Side-chain choices for a nanobody against a blue copper domain

A surface that mixes exposed hydrophobic side chains with acidic ones poses a chemical problem: a binder has to cover the greasy parts without taking water from charged groups and leaving them unpartnered. Such a site, made mostly of loops, lies on the blue (type 1) copper domain-containing protein from a Nitrosopumilales archaeon.

Target sequence, possibly one domain of the protein: MDGSSEQGMPDYDPDVANVPKGHVVEWTNNDSMVHTVTSSIDFGETFDSGLLNSGEKFLISTNDLSLGAYEYMCIVHPWMVSTLVVEE

Starting nanobody (VHH): QVQLQESGGGLVQAGGSLRLSCAVSGIISSEAFMYWYRQAPGKQRELVAIIMPNGRIKYADSAKGRFTISRDNTKNTVYLQMDNLKPEDTAVYYCNAIRDRISYWGQGTQVTVSS

Here is the predicted structure of the unmutated complex.
Amino acid sequence: MDGSSEQGMPDYDPDVANVPKGHVVEWTNNDSMVHTVTSSIDFGETFDSGLLNSGEKFLISTNDLSLGAYEYMCIVHPWMVSTLVVEE
Amino acid sequence: QVQLQESGGGLVQAGGSLRLSCAVSGIISSEAFMYWYRQAPGKQRELVAIIMPNGRIKYADSAKGRFTISRDNTKNTVYLQMDNLKPEDTAVYYCNAIRDRISYWGQGTQVTVSS
């Protein structure tokens, strides 16, 4: 997370993550409030962590993703967006 | 002007049911993220349920299996059906909407569950 609108300690870093296909990406909620990692265009059909409490983790496997950019958001704070780029 | 008005709160015995309503005006509820939150005395406000513009729904762990969020687009109204209520569900329940990066809140409705 980039720290949400209310928090000063973001876990969502960087705003754009470039990851080789086949790698696992780990996301950790280091904020005190609940967040999600939810694919934006389809409201989570591609990937969706569900509600993550403070300290909880979500892993995204890029083996099942096509090459390209995947915008994602926190559905609790939907103005908070970032991008995962799956590349060669 | 965007307004969210909650209703349906009250006193109910443990094991009972209540249906909360959030009447929405000024925006179309099916174009917004719609939420129910609650806040018990001395506790932080916590998320209960979300219904997204495409109709996908998420529940907090405390609500799963007992609470149901729904939306009636003809009335521009969002509901929270609360079943098998427990004293720990006692709180002020708030409706919240987010559209176009703007957050709107209702005034809240008190739910009190007696043992």
């Amino acid at each position: 997370m980039d720290g949400s609108s209310e928090q000063g300690m973001p876990d969502y870093d960087p705003d754009v993550a470039n990851v080789p296909k086949g790698h696992v990406v780990e996301w950790t909620n280091n904020d005190s409030m609940v967040h999600t990692v939810t694919s934006s265009i389809d409201f989570g059909e591609t990937f969706d962590s569900g509600l993550l409490n403070s300290g909880e983790k979500f892993l995204i496997s890029t083996n099942d993703l096509s090459l390209g950019a995947y915008e994602y958001m926190c559905i609790v704070h939907p103005w908070m967006v970032s991008t995962l780029v799956v590349e060669e | 002007q965007v307004q969210l008005q909650e209703s349906g709160g009250g006193l109910v015995q443990a094991g009972g049911s209540l249906r909360l309503s959030c009447a929405v005006s000024g925006i179309i509820s099916s174009e917004a993220f719609m939420y129910w939150y609650r806040q018990a005395p001395g506790k932080q406000r916590e998320l209960v349920a979300i219904i997204m513009p495409n109709g996908r729904i998420k529940y907090a762990d405390s609500a799963k299996g007992r609470f149901t969020i729904s939306r009636d687009n003809t009335k521009n109204t969002v509901y929270l059906q609360m079943d098998n209520l427990k004293p720990e569900d006692t709180a002020v329940y708030y409706c919240n909407a987010i559209r176009d990066r703007i957050s709107y809140w209702g005034q809240g409705t008190q739910v009190t569950v007696s043992s």

Numbering is sequential along each chain and follows no antibody scheme. All structures and outcomes here are computed, and none has been confirmed by experiment.

In the starting model, the binder's CDR1 and CDR2 loops meet target F43 and I75, CDR2 also reaches target D48, and CDR3 lies against target P78 and W79. Each design is built on and compared with the baseline, the best design so far.

1. I98R, in CDR3, is predicted to weaken binding. The isoleucine rests against target P78 and W79, whereas the arginine design cannot be placed reliably on the target. A long, charged side chain probably suits these rings less well than a compact hydrocarbon. The starting design remains the baseline.

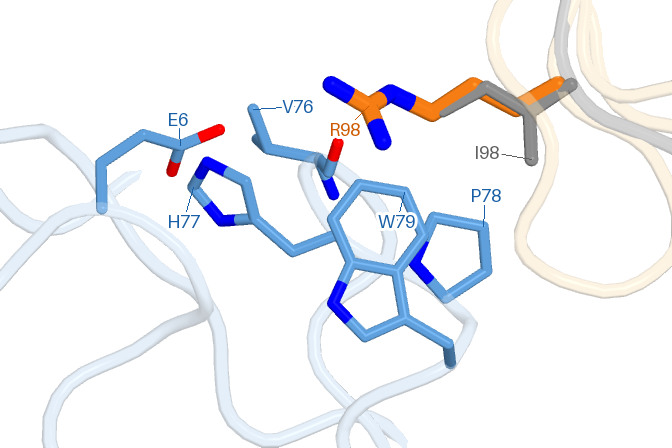
I98R laid onto the earlier pose near target V76, P78 and W79, with the old side chain gray, the new one orange and target residues blue. In every panel, a dashed line is a polar contact in that particular model; the description keeps to bonds found in a majority of the models.

2. With F33M, in CDR1, computed binding stays about level. Phenylalanine touches target F43, M73, I75 and P78, while methionine keeps only F43 and I75. Elsewhere, binder N54 gains a hydrogen bond to the backbone of target D42, and CDR3 loses contact with target W79. The gains and losses may cancel, and the baseline is unchanged.

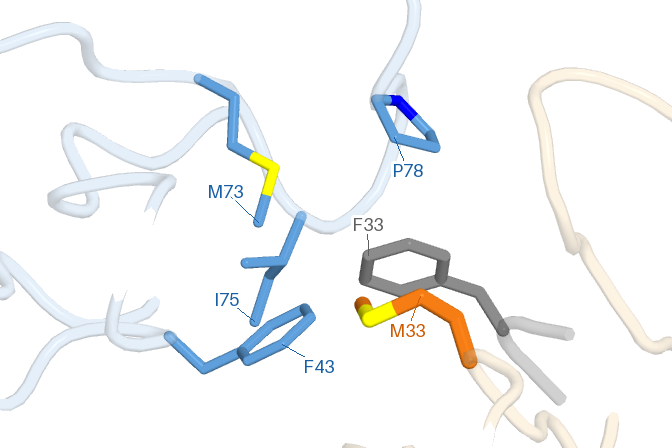
F33M beside target F43, M73, I75 and P78.

3. Combining Y35R in CDR1 with I98V in CDR3 gives a poorer predicted binder. In the baseline, the tyrosine hydrogen-bonds to the backbone of target I75 and touches target V76, while the isoleucine meets target P78 and W79. The new design has no dependable bound model, and the loss cannot be assigned to either replacement. Neither is kept.

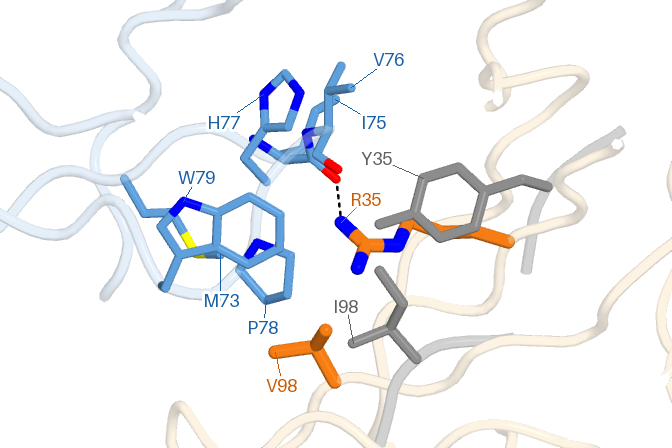
Y35R and I98V with target I75, V76, P78 and W79.

4. F33M together with R101L, in CDR3, is predicted to strengthen binding. Arginine touches only target W79, but leucine lies against both P78 and W79. The methionine again meets target F43 and I75, and binder N54 again bonds to target D42. Since F33M alone changes little, the gain probably comes from giving the target's rings a nonpolar partner at binder position 101, though the replacements may cooperate. Both enter the baseline.

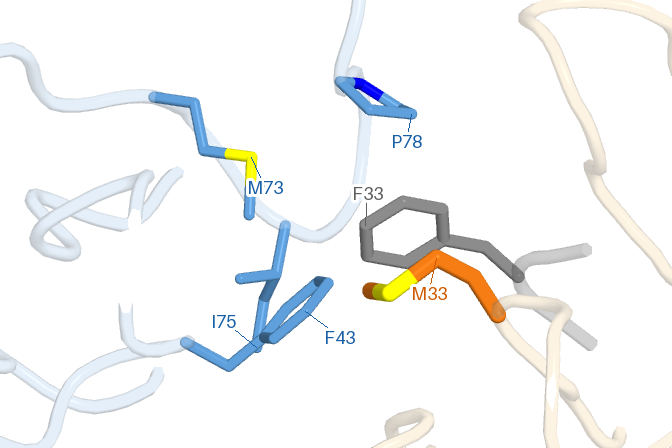
The F33M replacement among target F43, M73, I75 and P78.

5. Computed binding goes down sharply with M52N, in CDR2. Methionine spans target F43 and I75, and with asparagine no convincing complex emerges. A short polar amide is presumably a poor cover for these hydrophobic side chains. The baseline keeps methionine.

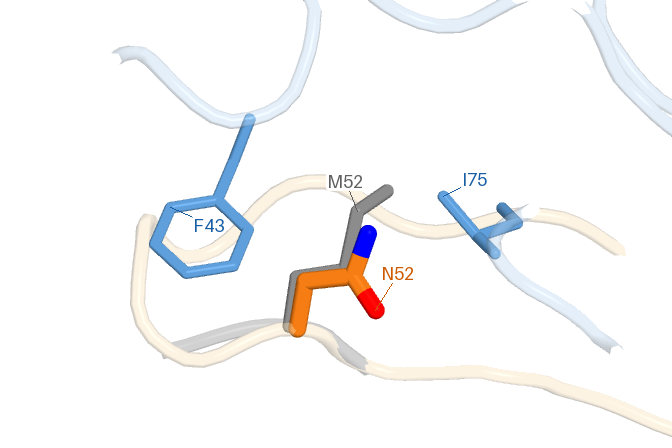
M52N laid onto the earlier pose beside target F43 and I75.

6. M52L makes a better predicted binder. Leucine touches the same target residues, F43 and I75, so its branched, less flexible shape may simply fit them better. Its neighbours also adjust: binder M33 trades target I75 for P78, binder K58 trades target I75 for L51, and binder L101 loses target W79. The replacement is carried forward.

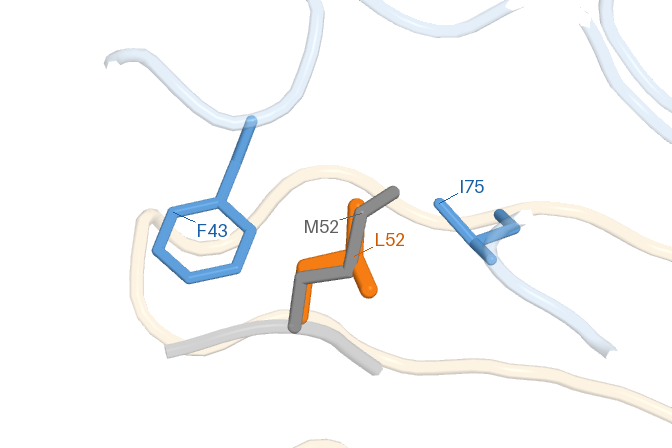
M52L next to target F43 and I75.

7. I98L lowers computed binding. Isoleucine and leucine are isomers, and at this CDR3 position both touch target P78, so the contacts do not explain the difference. Isoleucine stays.

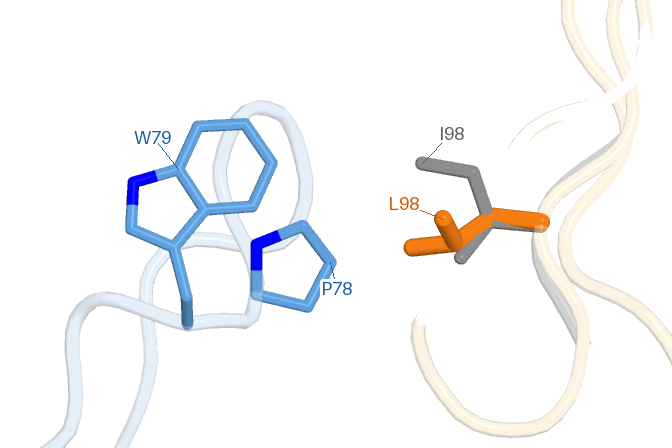
I98L alongside target P78 and W79.

8. R56L, in CDR2, is predicted to weaken binding. In the current baseline, arginine forms salt bridges with target E45 and D48, hydrogen-bonds to the backbone of target F43 and lies against G44. Leucine only grazes F43, and binder N54 loses its own bond to that backbone. A hydrocarbon cannot partner the acidic groups, which likely accounts for the loss. The replacement is dropped.

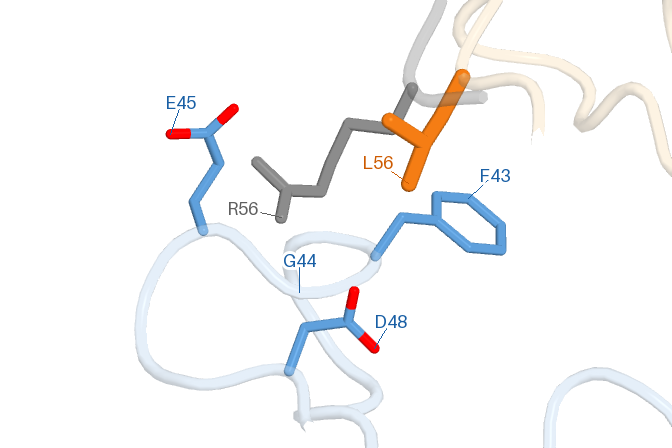
R56L with target F43, G44, E45 and D48.

9. M33Y yields a much poorer predicted binder. Methionine sits against target F43 and P78, but the tyrosine design finds no well-defined position on the target. Ring size alone is an unlikely cause, because phenylalanine and methionine perform alike in the starting background. The added hydroxyl may be hard to accommodate, or the intervening replacements may have left less room. Methionine is retained.

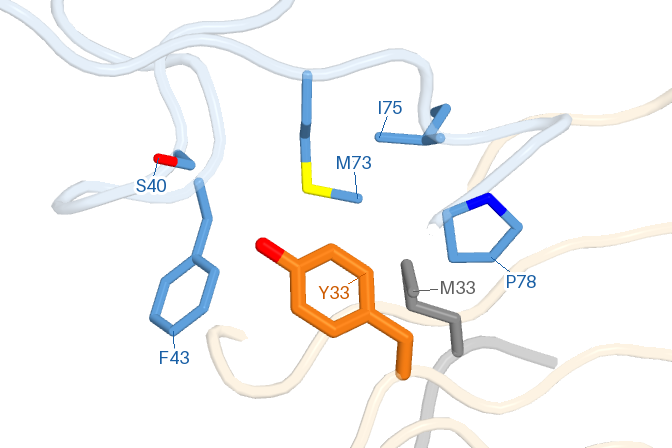
M33Y amid target S40, F43, M73, I75 and P78.

10. With L52A, computed binding falls steeply. Alanine still touches target F43 but cannot reach I75. Binder M33 also loses target P78, binder K58 loses target G50, and binder N54 gives up its bond to the target F43 backbone. A methyl group seems too small to fill this space and support the contacts around it, so leucine remains.

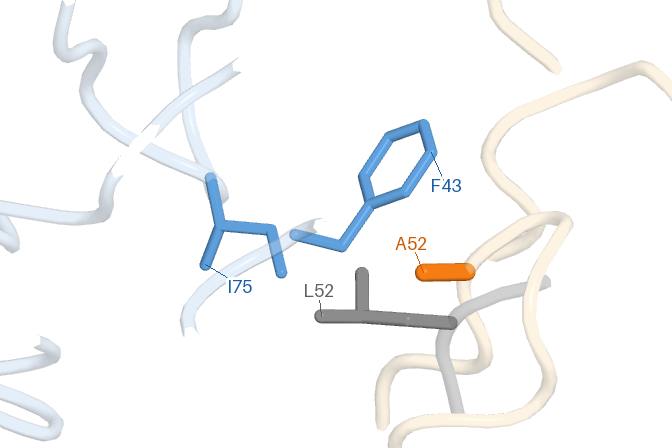
L52A beside target F43 and I75.

11. K58H, in CDR2, is predicted to strengthen binding. Lysine makes a salt bridge with target D48 and touches G50 and L51. Histidine hydrogen-bonds to D48 instead and lies against target L51 and I75, while binder R56 adds packing against D48. The ring may suit this boundary between acidic and hydrophobic surface because it can serve both sides. K58H joins the baseline.

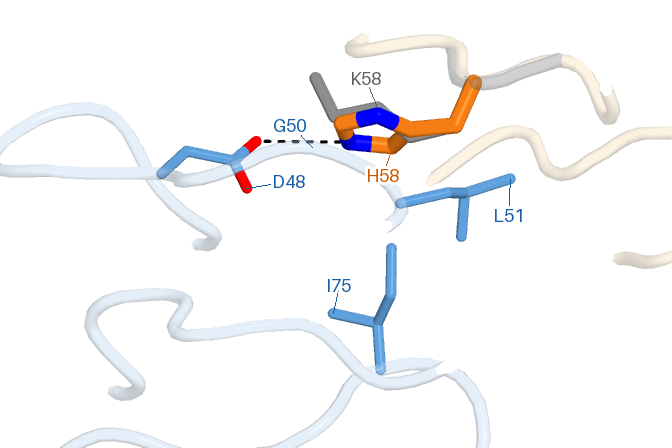
K58H among target D48, G50, L51 and I75.

12. Pairing Y35L with H58W sends computed binding far down. The pair removes the tyrosine's hydrogen bond to the backbone of target I75, along with the histidine that bonds to target D48 and touches L51 and I75. The resulting complex is too uncertain to show new contacts. Lost hydrogen bonds or the bulk of tryptophan could be responsible, but the two replacements cannot be separated. Both are discarded.

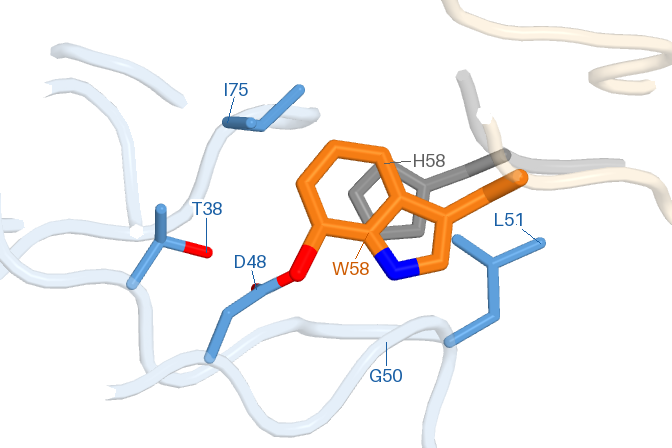
H58W with target T38, D48, G50, L51 and I75.

13. L52N is predicted to weaken binding greatly. Where leucine sits against target F43 and I75, asparagine only brushes them, and binder N54 loses a hydrogen bond to target E45. As in design 5, a small polar group appears mismatched to this hydrophobic patch. The baseline stands.

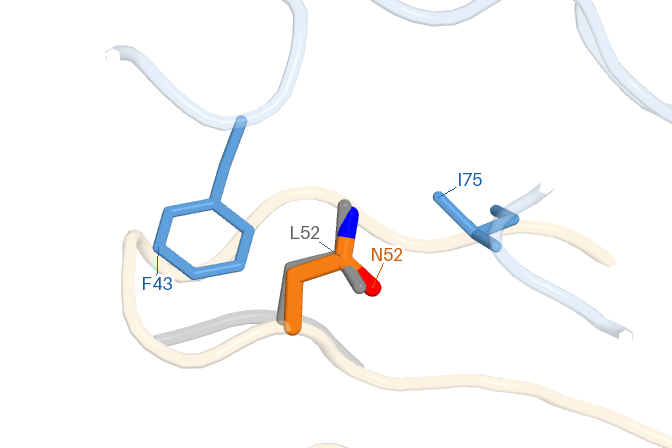
L52N near target F43 and I75.

14. L52F gives a far poorer predicted binder. Phenylalanine keeps the contacts with target F43 and I75 and adds target T38, so lost contacts are not the explanation. Taken with the other replacements at binder position 52, this suggests that shape matters as well as hydrophobicity, with a medium-sized aliphatic chain fitting best. Leucine is kept.

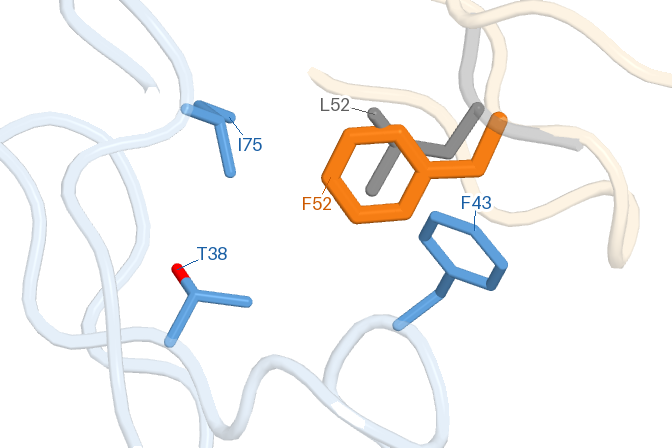
L52F beside target T38, F43 and I75.

15. Computed binding goes down with R56Q. Glutamine preserves the hydrogen bond to the backbone of target F43, but loses the salt bridge with D48 and the packing against G44 and D48. Binder N54 also loses its bonds to target D42, F43 and E45. Together with R56L, this points to a role for arginine's charge and reach, and arginine stays.

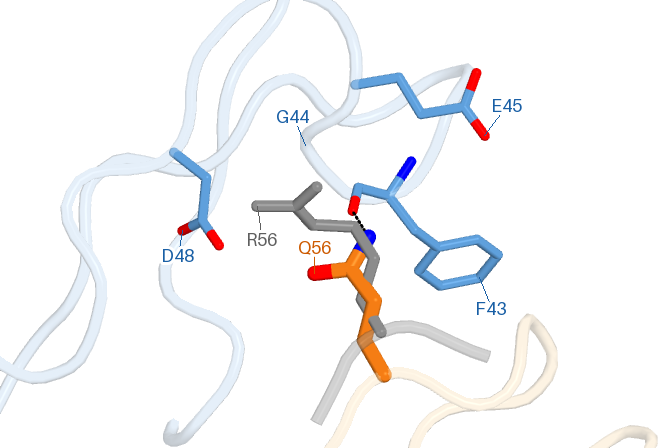
R56Q alongside target F43, G44, E45 and D48.

16. N54D, in CDR2, is predicted to weaken binding severely. Asparagine hydrogen-bonds to target E45 and the backbones of target D42 and F43, whereas aspartate makes only glancing contact with F43. Binder L52 and R56 lose packing too, and binder D61 ends up near the like-charged target E56. Aspartate lacks the amide's hydrogen-bond donor and brings negative charge to an acidic loop, which plausibly unsettles the wider interface. It is not adopted.

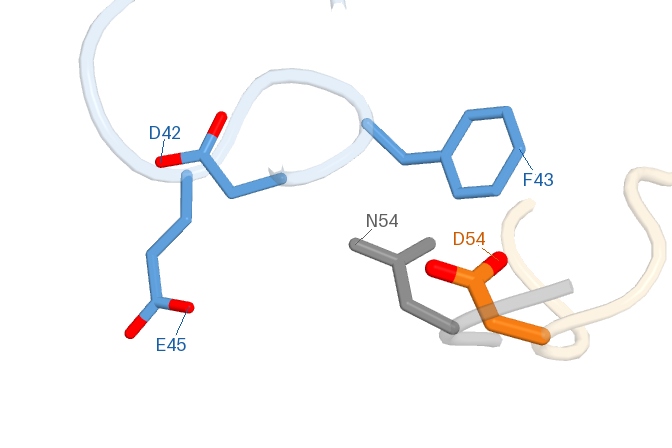
N54D with target D42, F43 and E45.

The best design overall is design 11, which carries F33M, M52L, K58H and R101L. It is a far better predicted binder than the starting nanobody, and its interface is modelled with confidence.

Final sequence: QVQLQESGGGLVQAGGSLRLSCAVSGIISSEAMMYWYRQAPGKQRELVAIILPNGRIHYADSAKGRFTISRDNTKNTVYLQMDNLKPEDTAVYYCNAIRDLISYWGQGTQVTVSS

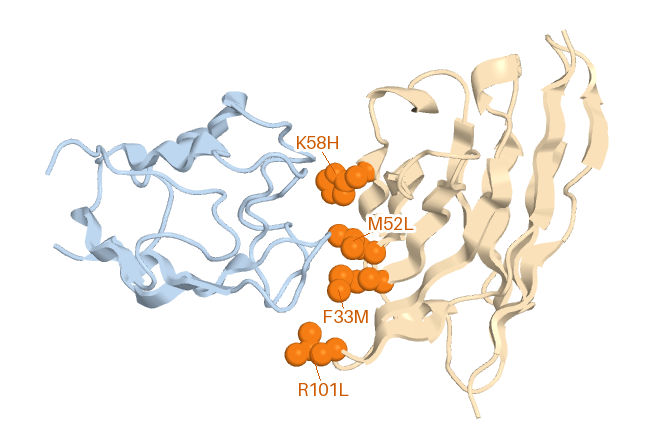
The whole final complex, with the target pale blue, the binder pale orange and the side chains that differ from the start as orange spheres.

The predictions favor a binder that covers target F43 and I75 with well-fitted nonpolar side chains, supplied here by binder M33, I50, L52 and P53. Leucine does best at position 52, with methionine behind it, while alanine, asparagine and phenylalanine are all costly. Position 33 accepts methionine or, in the starting background, phenylalanine, but tyrosine fares badly. Against target P78, the favored CDR3 residues are isoleucine at 98 and, probably, leucine at 101, with arginine less suitable at either.

Along the target's acidic edge, the predictions favor hydrogen-bond donors: binder N54 for the loop from target D42 to E45, a positively charged R56 for target D48 and the F43 backbone, and H58 where D48 borders target L51 and I75. Binder Y35 adds a bond to the target backbone, though its contribution is never tested alone. The changes to avoid are a negative charge at binder position 54, a shorter neutral side chain at 56, and a small, polar or aromatic one at 52.